Student: What is the target?

Tutor: The PRC barrel domain of ribosome maturation factor RimM, from Listeria monocytogenes serotype 4b. The site includes the strand from its first lysine-leucine-isoleucine stretch and the loops nearby. Every structure and binding outcome we discuss is computed, and none is measured.

Student: The target sequence is: ENEFYFHEIIGCIVVTTDGEELGEITEILTPGANDVWVVKGSDKKEKLIPYIADVVKEININDKKITIEVMEGL

The starting binder, a nanobody, is: QVQLQESGGGLVQPGGSLRLSCSASGSIVSFSILGWYRQALGKQRELVANIDSGGGINYIDSVKGRFTISRDNAKNMVYLQMNSLKPEDTAVYFCNAERRIPGSPYIFDLYWGQGTQVTVSS

Modelled complex:
Amino acid sequence: ENEFYFHEIIGCIVVTTDGEELGEITEILTPGANDVWVVKGSDKKEKLIPYIADVVKEININDKKITIEVMEGL
Amino acid sequence: QVQLQESGGGLVQPGGSLRLSCSASGSIVSFSILGWYRQALGKQRELVANIDSGGGINYIDSVKGRFTISRDNAKNMVYLQMNSLKPEDTAVYFCNAERRIPGSPYIFDLYWGQGTQVTVSS
Repeated sequence: ENEFYFHEIIGCIVVTTDGEELGEITEILTPGANDVWVVKGSDKKEKLIPYIADVVKEININDKKITIEVMEGL
Repeated sequence: QVQLQESGGGLVQPGGSLRLSCSASGSIVSFSILGWYRQALGKQRELVANIDSGGGINYIDSVKGRFTISRDNAKNMVYLQMNSLKPEDTAVYFCNAERRIPGSPYIFDLYWGQGTQVTVSS
């Protein structure tokens, strides 16, 4: 089962597959078919990251670490 | 760099109307999504309505037919006309904007206003 409670996701640190740390998940929004995560960086700027398989590659709740892949559009 | 400021909130009787405005400090045509969220006391922030750059509009079911989102690109304004207001519409309403990060098809810069309180009570 791959369900996670919001409290398990909030606080996780998001890193890219290339090793870049994007920031901490501070809020989860549910505007449609998938959850989107609000990630606040060290510069205090916020980004939205969709919880979809093309983007989210690993969720490690015990380490509070989530790995994402950023791809350029075609 | 982008600042959003809401106005138009207040106290209104059930069945009444309010019009929320959101002023952007810069051009709104560059955003992929402009919209409104709301947060009732003790609850998570929830989508109310949004409008995309192509003019596509989405509303949550509980406001459909009562609320109308619109934008004025020349004035850099986003509006939410709220009619037939109900006590369950009571919340802080936030303007939001999302801009796709160049080079990424999935990740967006996110901007919020500070919020405006809407209270529907007799």

How do they meet?

Tutor: Numbering runs sequentially along each chain, with no antibody scheme. The binder's CDR3 loop lies along target Glu46 to Pro50 and reaches Met71. From its framework, Tyr37 and Trp112 rest on target Leu29, Gln44 on Phe6 and Leu47 on Pro31, while Arg45 forms a salt bridge with target Glu27.

Student: The first round is P105L/F108P, in CDR3. Can it out-bind the starting design?

Tutor: No, it is predicted to fall far short, with no reliable pose. Binder Pro105 originally touches target Met71, and Phe108 makes a backbone hydrogen bond with target Leu48. Proline lacks an amide hydrogen and could disrupt that pairing, though either edit may be responsible.

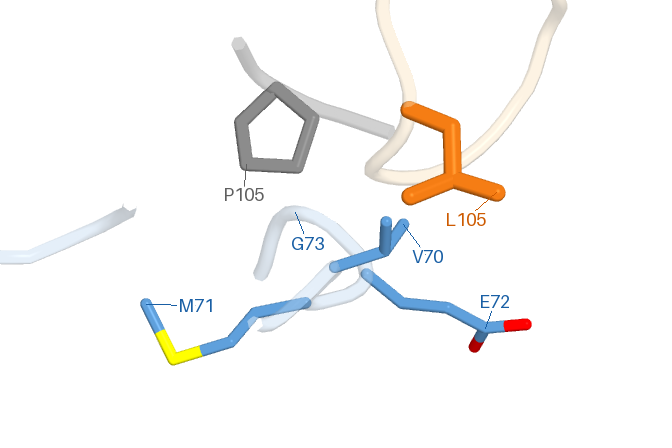
P105L overlaid on the earlier pose near target Val70 to Gly73, with the old side chain gray, the new one orange and target residues blue. Here and below, any dashes link polar atoms that lie close in one sampled model; the text follows the consensus of the predictions, so the two can differ.

Student: Does L110E, also in CDR3, bind more tightly than the starting design?

Tutor: No, predicted binding is much weaker, and the pose is uncertain. Binder Leu110 sits against target Val38, Glu46 and Leu48, bonding to the Glu46 backbone. Glutamate probably suffers from bringing negative charge to a greasy patch beside another acid.

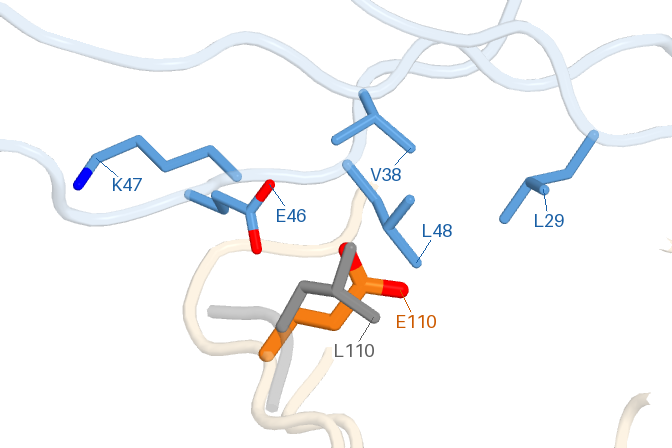
L110E overlaid on the earlier pose near target Val38, Glu46 and Leu48.

Student: What's the verdict on I101E/Y106M, in the same loop?

Tutor: Unfavourable, with weaker predicted binding. Binder Glu101 replaces isoleucine's packing on target Lys47 with a salt bridge. Met106 keeps target Pro50 and Val55, but loses tyrosine's contacts with Ile52 and Met71 and its hydrogen bond to Asp54. Those losses plausibly outweigh the new charge pair.

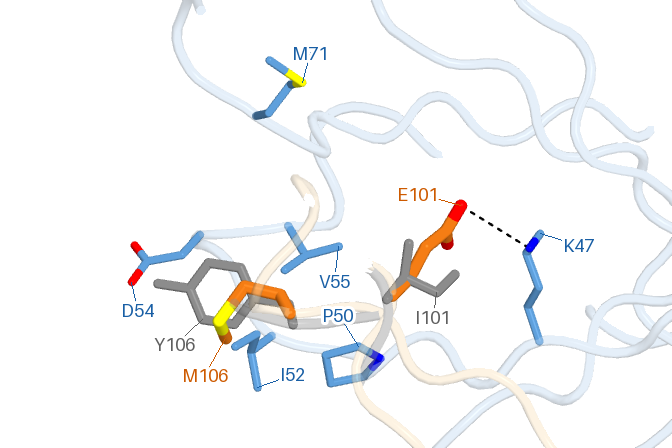
I101E/Y106M with target Lys47, Pro50, Asp54 and Val55.

Student: Is I107P a stronger or weaker binder than the starting design?

Tutor: Much weaker in the prediction, with no convincing placement. Binder Ile107 nestles against target Lys47 and Val70. Proline probably fills that space poorly, and may bend the backbone just before it pairs with the target strand.

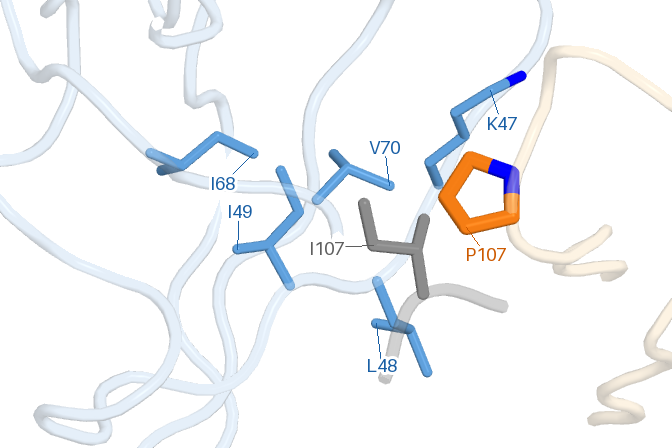
I107P overlaid on the earlier pose near target Lys47, Ile49 and Val70.

Student: Can S104D/Y106W out-bind it?

Tutor: No, it is expected to fall far short and has no dependable pose. Binder Ser104 only grazes target Val70 and Met71, while Tyr106 is extensively engaged. Tryptophan is bulkier and lacks the hydroxyl suited to target Asp54, but the aspartate, in an acidic neighbourhood, could also be to blame.

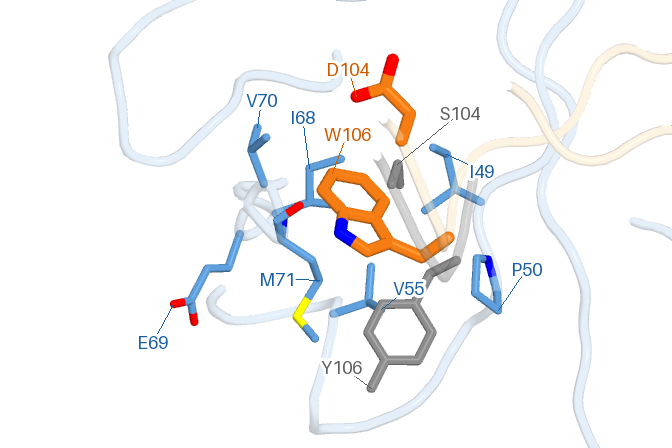
S104D/Y106W with target Pro50, Val55, Val70 and Met71.

Student: Does P105A bind more tightly?

Tutor: No, predicted binding is essentially unchanged, so the starting design stays. Binder Ala105 trades proline's packing on target Met71 for a backbone hydrogen bond to it, and binder Arg100 now meets target Leu74. The proline ring seems dispensable.

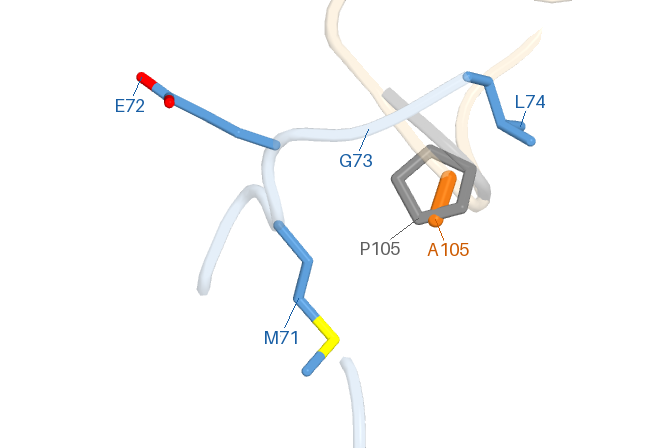
P105A with target Met71 to Leu74.

Student: What's the verdict on V29S/F108R?

Tutor: Favourable: predicted binding improves, and both edits are carried forward. Binder position 29, in CDR1, has no lasting target contact either way. Arg108 keeps the backbone bond to target Leu48 but gives up phenylalanine's packing. Positive charge might suit this acidic target, yet the contacts don't explain the gain, and neither edit can claim it alone.

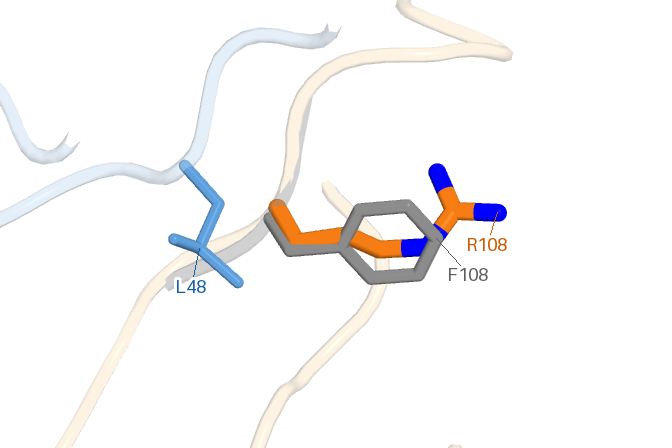
F108R beside target Leu48.

Student: Is S104G stronger or weaker than the best design so far?

Tutor: Much weaker, by prediction, and it no longer docks convincingly. Binder Ser104 merely brushes target Val70, so lost contact explains little. Glycine may make the loop too flexible.

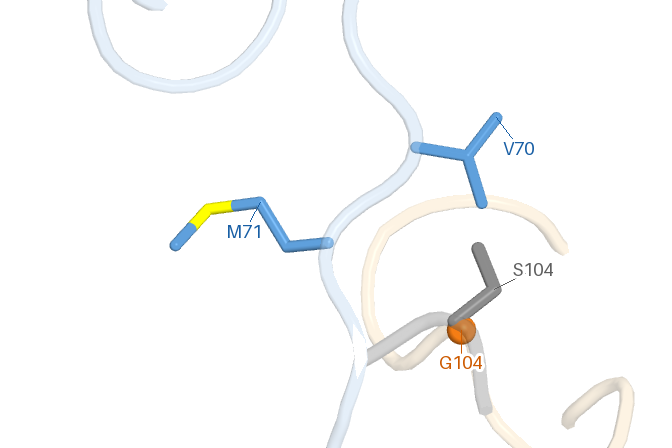
S104G with target Val70 and Met71.

Student: Can R108M/D109R out-bind the best design so far?

Tutor: No, it is predicted to fall far short, without a trustworthy pose. Beforehand, binder Arg108 pairs with the backbone of target Leu48, and Asp109 forms a salt bridge with target Lys47. Arginine at 109 would face a like charge, a plausible cause, though methionine's share is unknown.

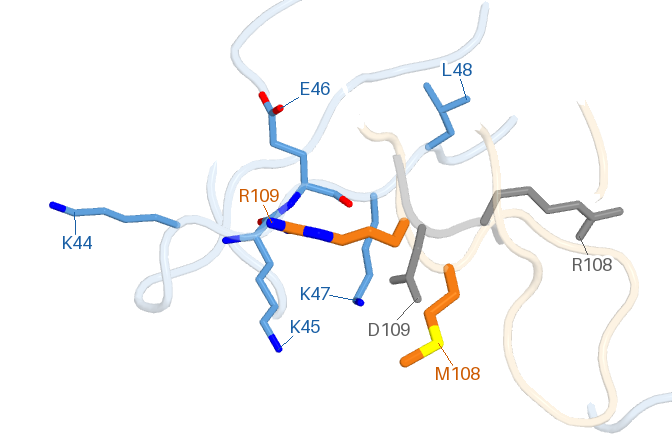
R108M/D109R overlaid on the earlier pose near target Lys44 to Leu48.

Student: Does L110V bind more tightly than the best design so far?

Tutor: Yes, it is predicted to bind more tightly, and the edit is kept. Binder Val110 no longer reaches target Val38, but retains the backbone bond to Glu46 and the packing against Glu46, Lys47 and Leu48. Valine favours extended backbones, so it may steady the strand pairing while remaining hydrophobic.

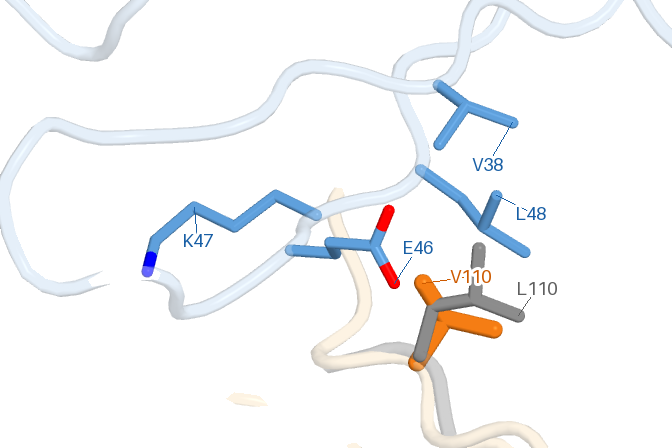
L110V with target Val38 and Glu46 to Leu48.

Student: What's the verdict on G103A/I107D?

Tutor: Very unfavourable for predicted binding, with the pose unresolved. Binder Gly103 only skims target Val70 to Glu72, whereas Ile107 lies against target Lys47, Ile49 and Val70. Burying aspartate there is probably costly despite the lysine, and alanine may also strain the loop.

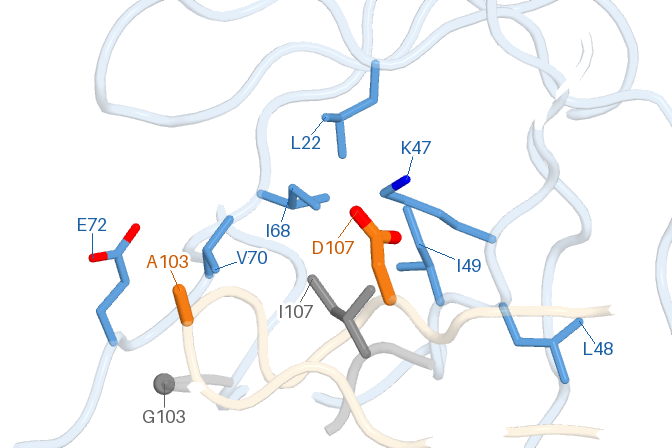
G103A/I107D overlaid on the earlier pose near target Lys47, Ile49, Val70 and Glu72.

Student: Is S104N/D109N stronger or weaker than the best design so far?

Tutor: Stronger in the prediction, so both edits stay. Binder Ser104 had come to hydrogen-bond with the backbone of target Val70; Asn104 bonds to that of Glu72 instead and leans on Met71. Binder Ile101 gains target Gly73, and Ile107 exchanges target Val70 for Met71 and Leu74. Asn109 gives up the salt bridge to target Lys47. A better-seated loop may more than repay that loss, though the edits aren't separated.

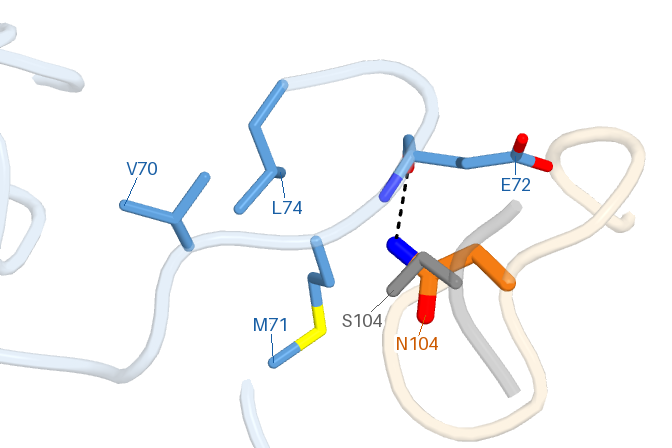
S104N with target Val70, Met71, Glu72 and Leu74.

Student: Can E98L/V110A out-bind this new design?

Tutor: No, its predicted binding falls far short. Binder Leu98, in CDR3, touches target Leu48 just as glutamate does. Ala110 keeps its backbone bond, but both it and binder Ile101 lose target Lys47, while binder Trp112 gains a hydrogen bond to target Glu46. Alanine may be too small, or Glu98 may help shape the loop.

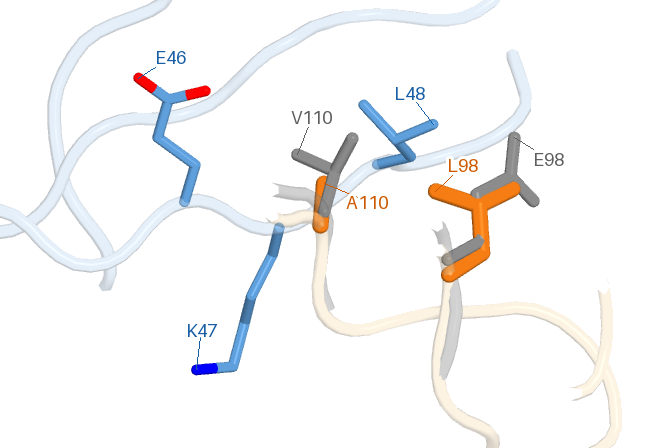
E98L/V110A with target Glu46 to Leu48.

Student: Does G103K/Y106I bind more tightly than the best design so far?

Tutor: No, computed binding is far weaker. Binder Ile106 retains target Pro50, Val55 and Met71 but loses Ile52 and the bond to Asp54. Lys103 adds a backbone bond to target Gly73, yet binder Ile101 leaves that residue and Asn104 releases target Met71 and Glu72. Both the missing tyrosine and a shifted loop could matter.

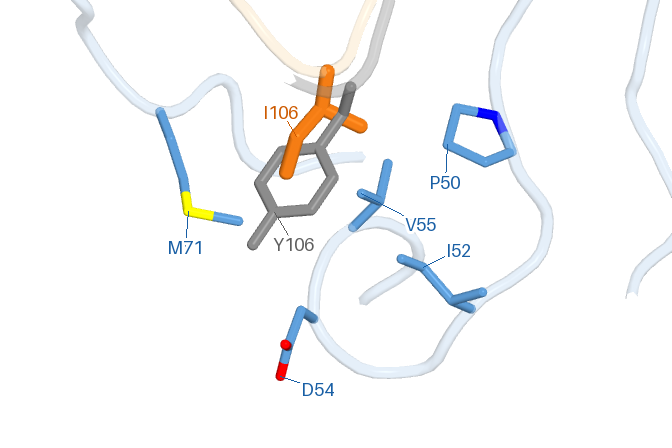
Y106I with target Pro50, Ile52, Asp54, Val55 and Met71.

Student: What's the verdict on P102V/G103R?

Tutor: Unfavourable, with much weaker predicted binding. Binder Val102 hardly meets target Glu72, like the proline before it. Arg103 bonds to the backbone of target Gly73, displacing binder Ile101 from it, and Asn104 again loses its hold. With Tyr106 unedited, this suggests that the shape of the loop tip matters in itself.

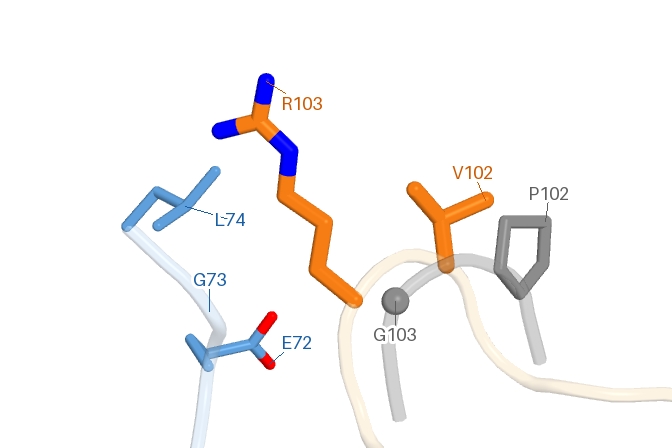
P102V/G103R with target Glu72 to Leu74.

Student: Is I101T/G103S stronger or weaker than the best design so far?

Tutor: Far weaker, as modelled. Binder Thr101 loses isoleucine's contacts with target Lys47 and Gly73, and Ser103 makes only glancing ones. Binder Asn104 lets go again, and Gln44 leaves target Phe6. A new hydrogen bond from binder Asn109 to target Lys47 apparently cannot compensate.

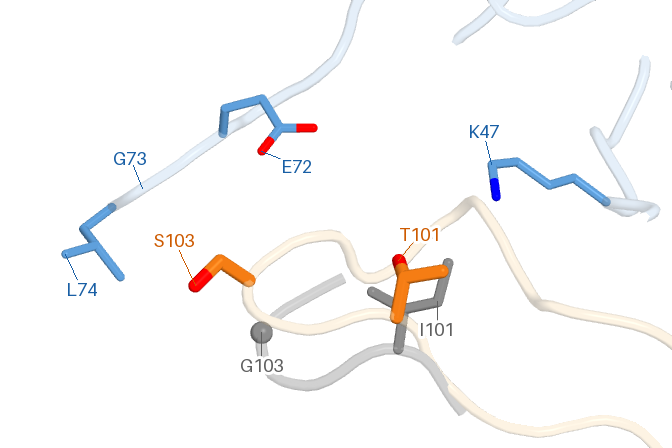
I101T/G103S with target Lys47 and Glu72 to Leu74.

Student: Can I101Y/V110M out-bind the best design so far?

Tutor: No, it is predicted to fall far short, and its placement is unclear. Binder Ile101 fits between target Lys47 and Gly73, and Val110 hugs the target strand. Both replacements are larger and give up branching next to the backbone, so either might spoil the fit.

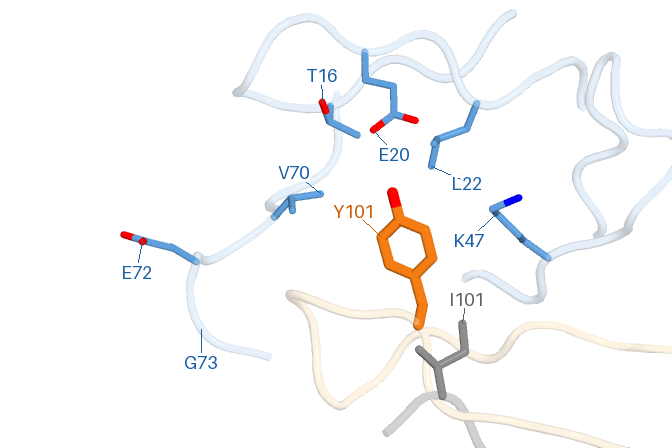
I101Y with target Glu20, Leu22, Lys47, Val70 and Gly73.

Student: Does I101K/N104K bind more tightly than the best design so far?

Tutor: No, binding is expected to be much weaker. Binder Lys101 puts a like charge beside target Lys47. Lys104 abandons target Met71 and Glu72 for Val70 and a salt bridge with Glu20, while binder Tyr106 loses target Asp54. Repulsion and a displaced loop probably outweigh the salt bridge.

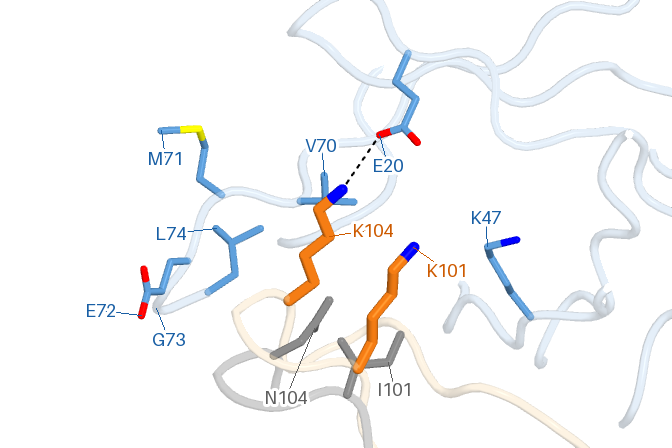
I101K/N104K with target Glu20, Lys47 and Val70 to Leu74.

Student: What's the verdict on I101L?

Tutor: Unfavourable: predicted binding weakens. Binder Leu101 only brushes target Lys47 and no longer rests on Gly73, which bonds to binder Gly103 instead. Binder Asn104 loses target Met71 and Glu72, and Ile107 loses Met71 too. Since leucine is the same size and similarly greasy, isoleucine's shape seems to be what supports the loop.

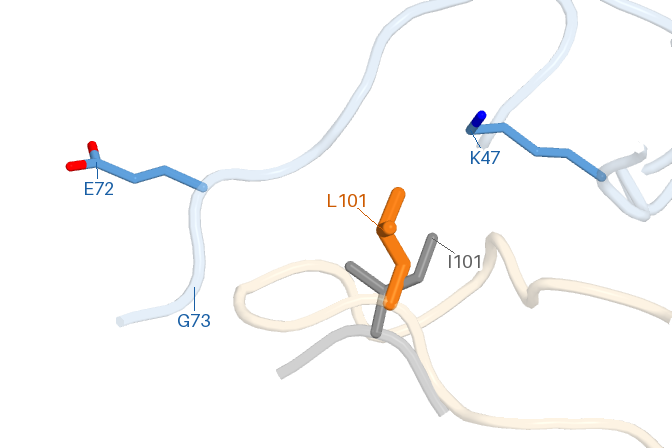
I101L with target Lys47, Glu72 and Gly73.

Student: Which design is best overall?

Tutor: The one carrying V29S/S104N/F108R/D109N/L110V. Its predicted binding is far better than the starting design's, and its interface is modelled with confidence.

Its sequence is: QVQLQESGGGLVQPGGSLRLSCSASGSISSFSILGWYRQALGKQRELVANIDSGGGINYIDSVKGRFTISRDNAKNMVYLQMNSLKPEDTAVYFCNAERRIPGNPYIRNVYWGQGTQVTVSS

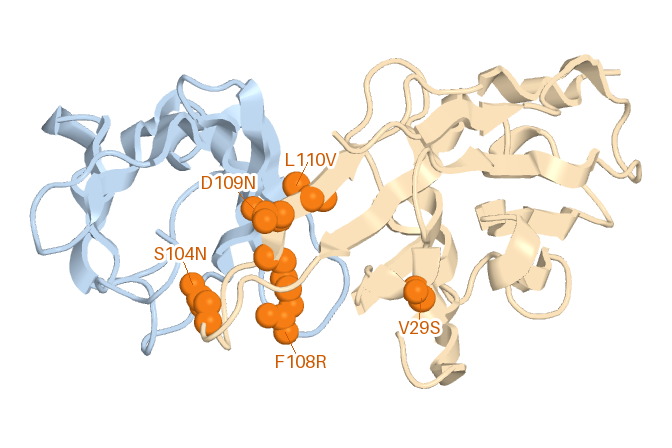
The final complex, with the target pale blue, the binder pale orange and side chains that differ from the start as orange spheres.

Student: So what does this target want from a binder?

Tutor: The predictions favour a CDR3 whose backbone pairs with target Leu48 and Glu46 through binder positions 108 and 110. At 110 they prefer a compact, branched hydrophobic residue, valine, while 108 accepts arginine. They favour isoleucine at 101 and 107, packed around target Lys47 and the Met71 to Leu74 loop. Tyrosine at 106 covers target Pro50, Ile52, Val55 and Met71 and bonds to Asp54, although it is only ever replaced alongside another edit.

At the binder's loop tip, they favour a small polar side chain at 104, with asparagine there and at 109 doing best as a pair. Position 105 tolerates alanine, and Gly103 is safest left alone, on evidence from paired edits. The framework contacts with target Phe6, Glu27, Leu29 and Pro31 are present in the best design, but edits never test them.

The predictions argue against proline at binder 107 or 108, acids at 107 or 110, glycine at 104, and positive charge at 101 or 109 facing target Lys47. Some of those warnings rest on paired edits too. A new salt bridge is no guarantee of better predicted binding when packing and loop shape are lost along the way.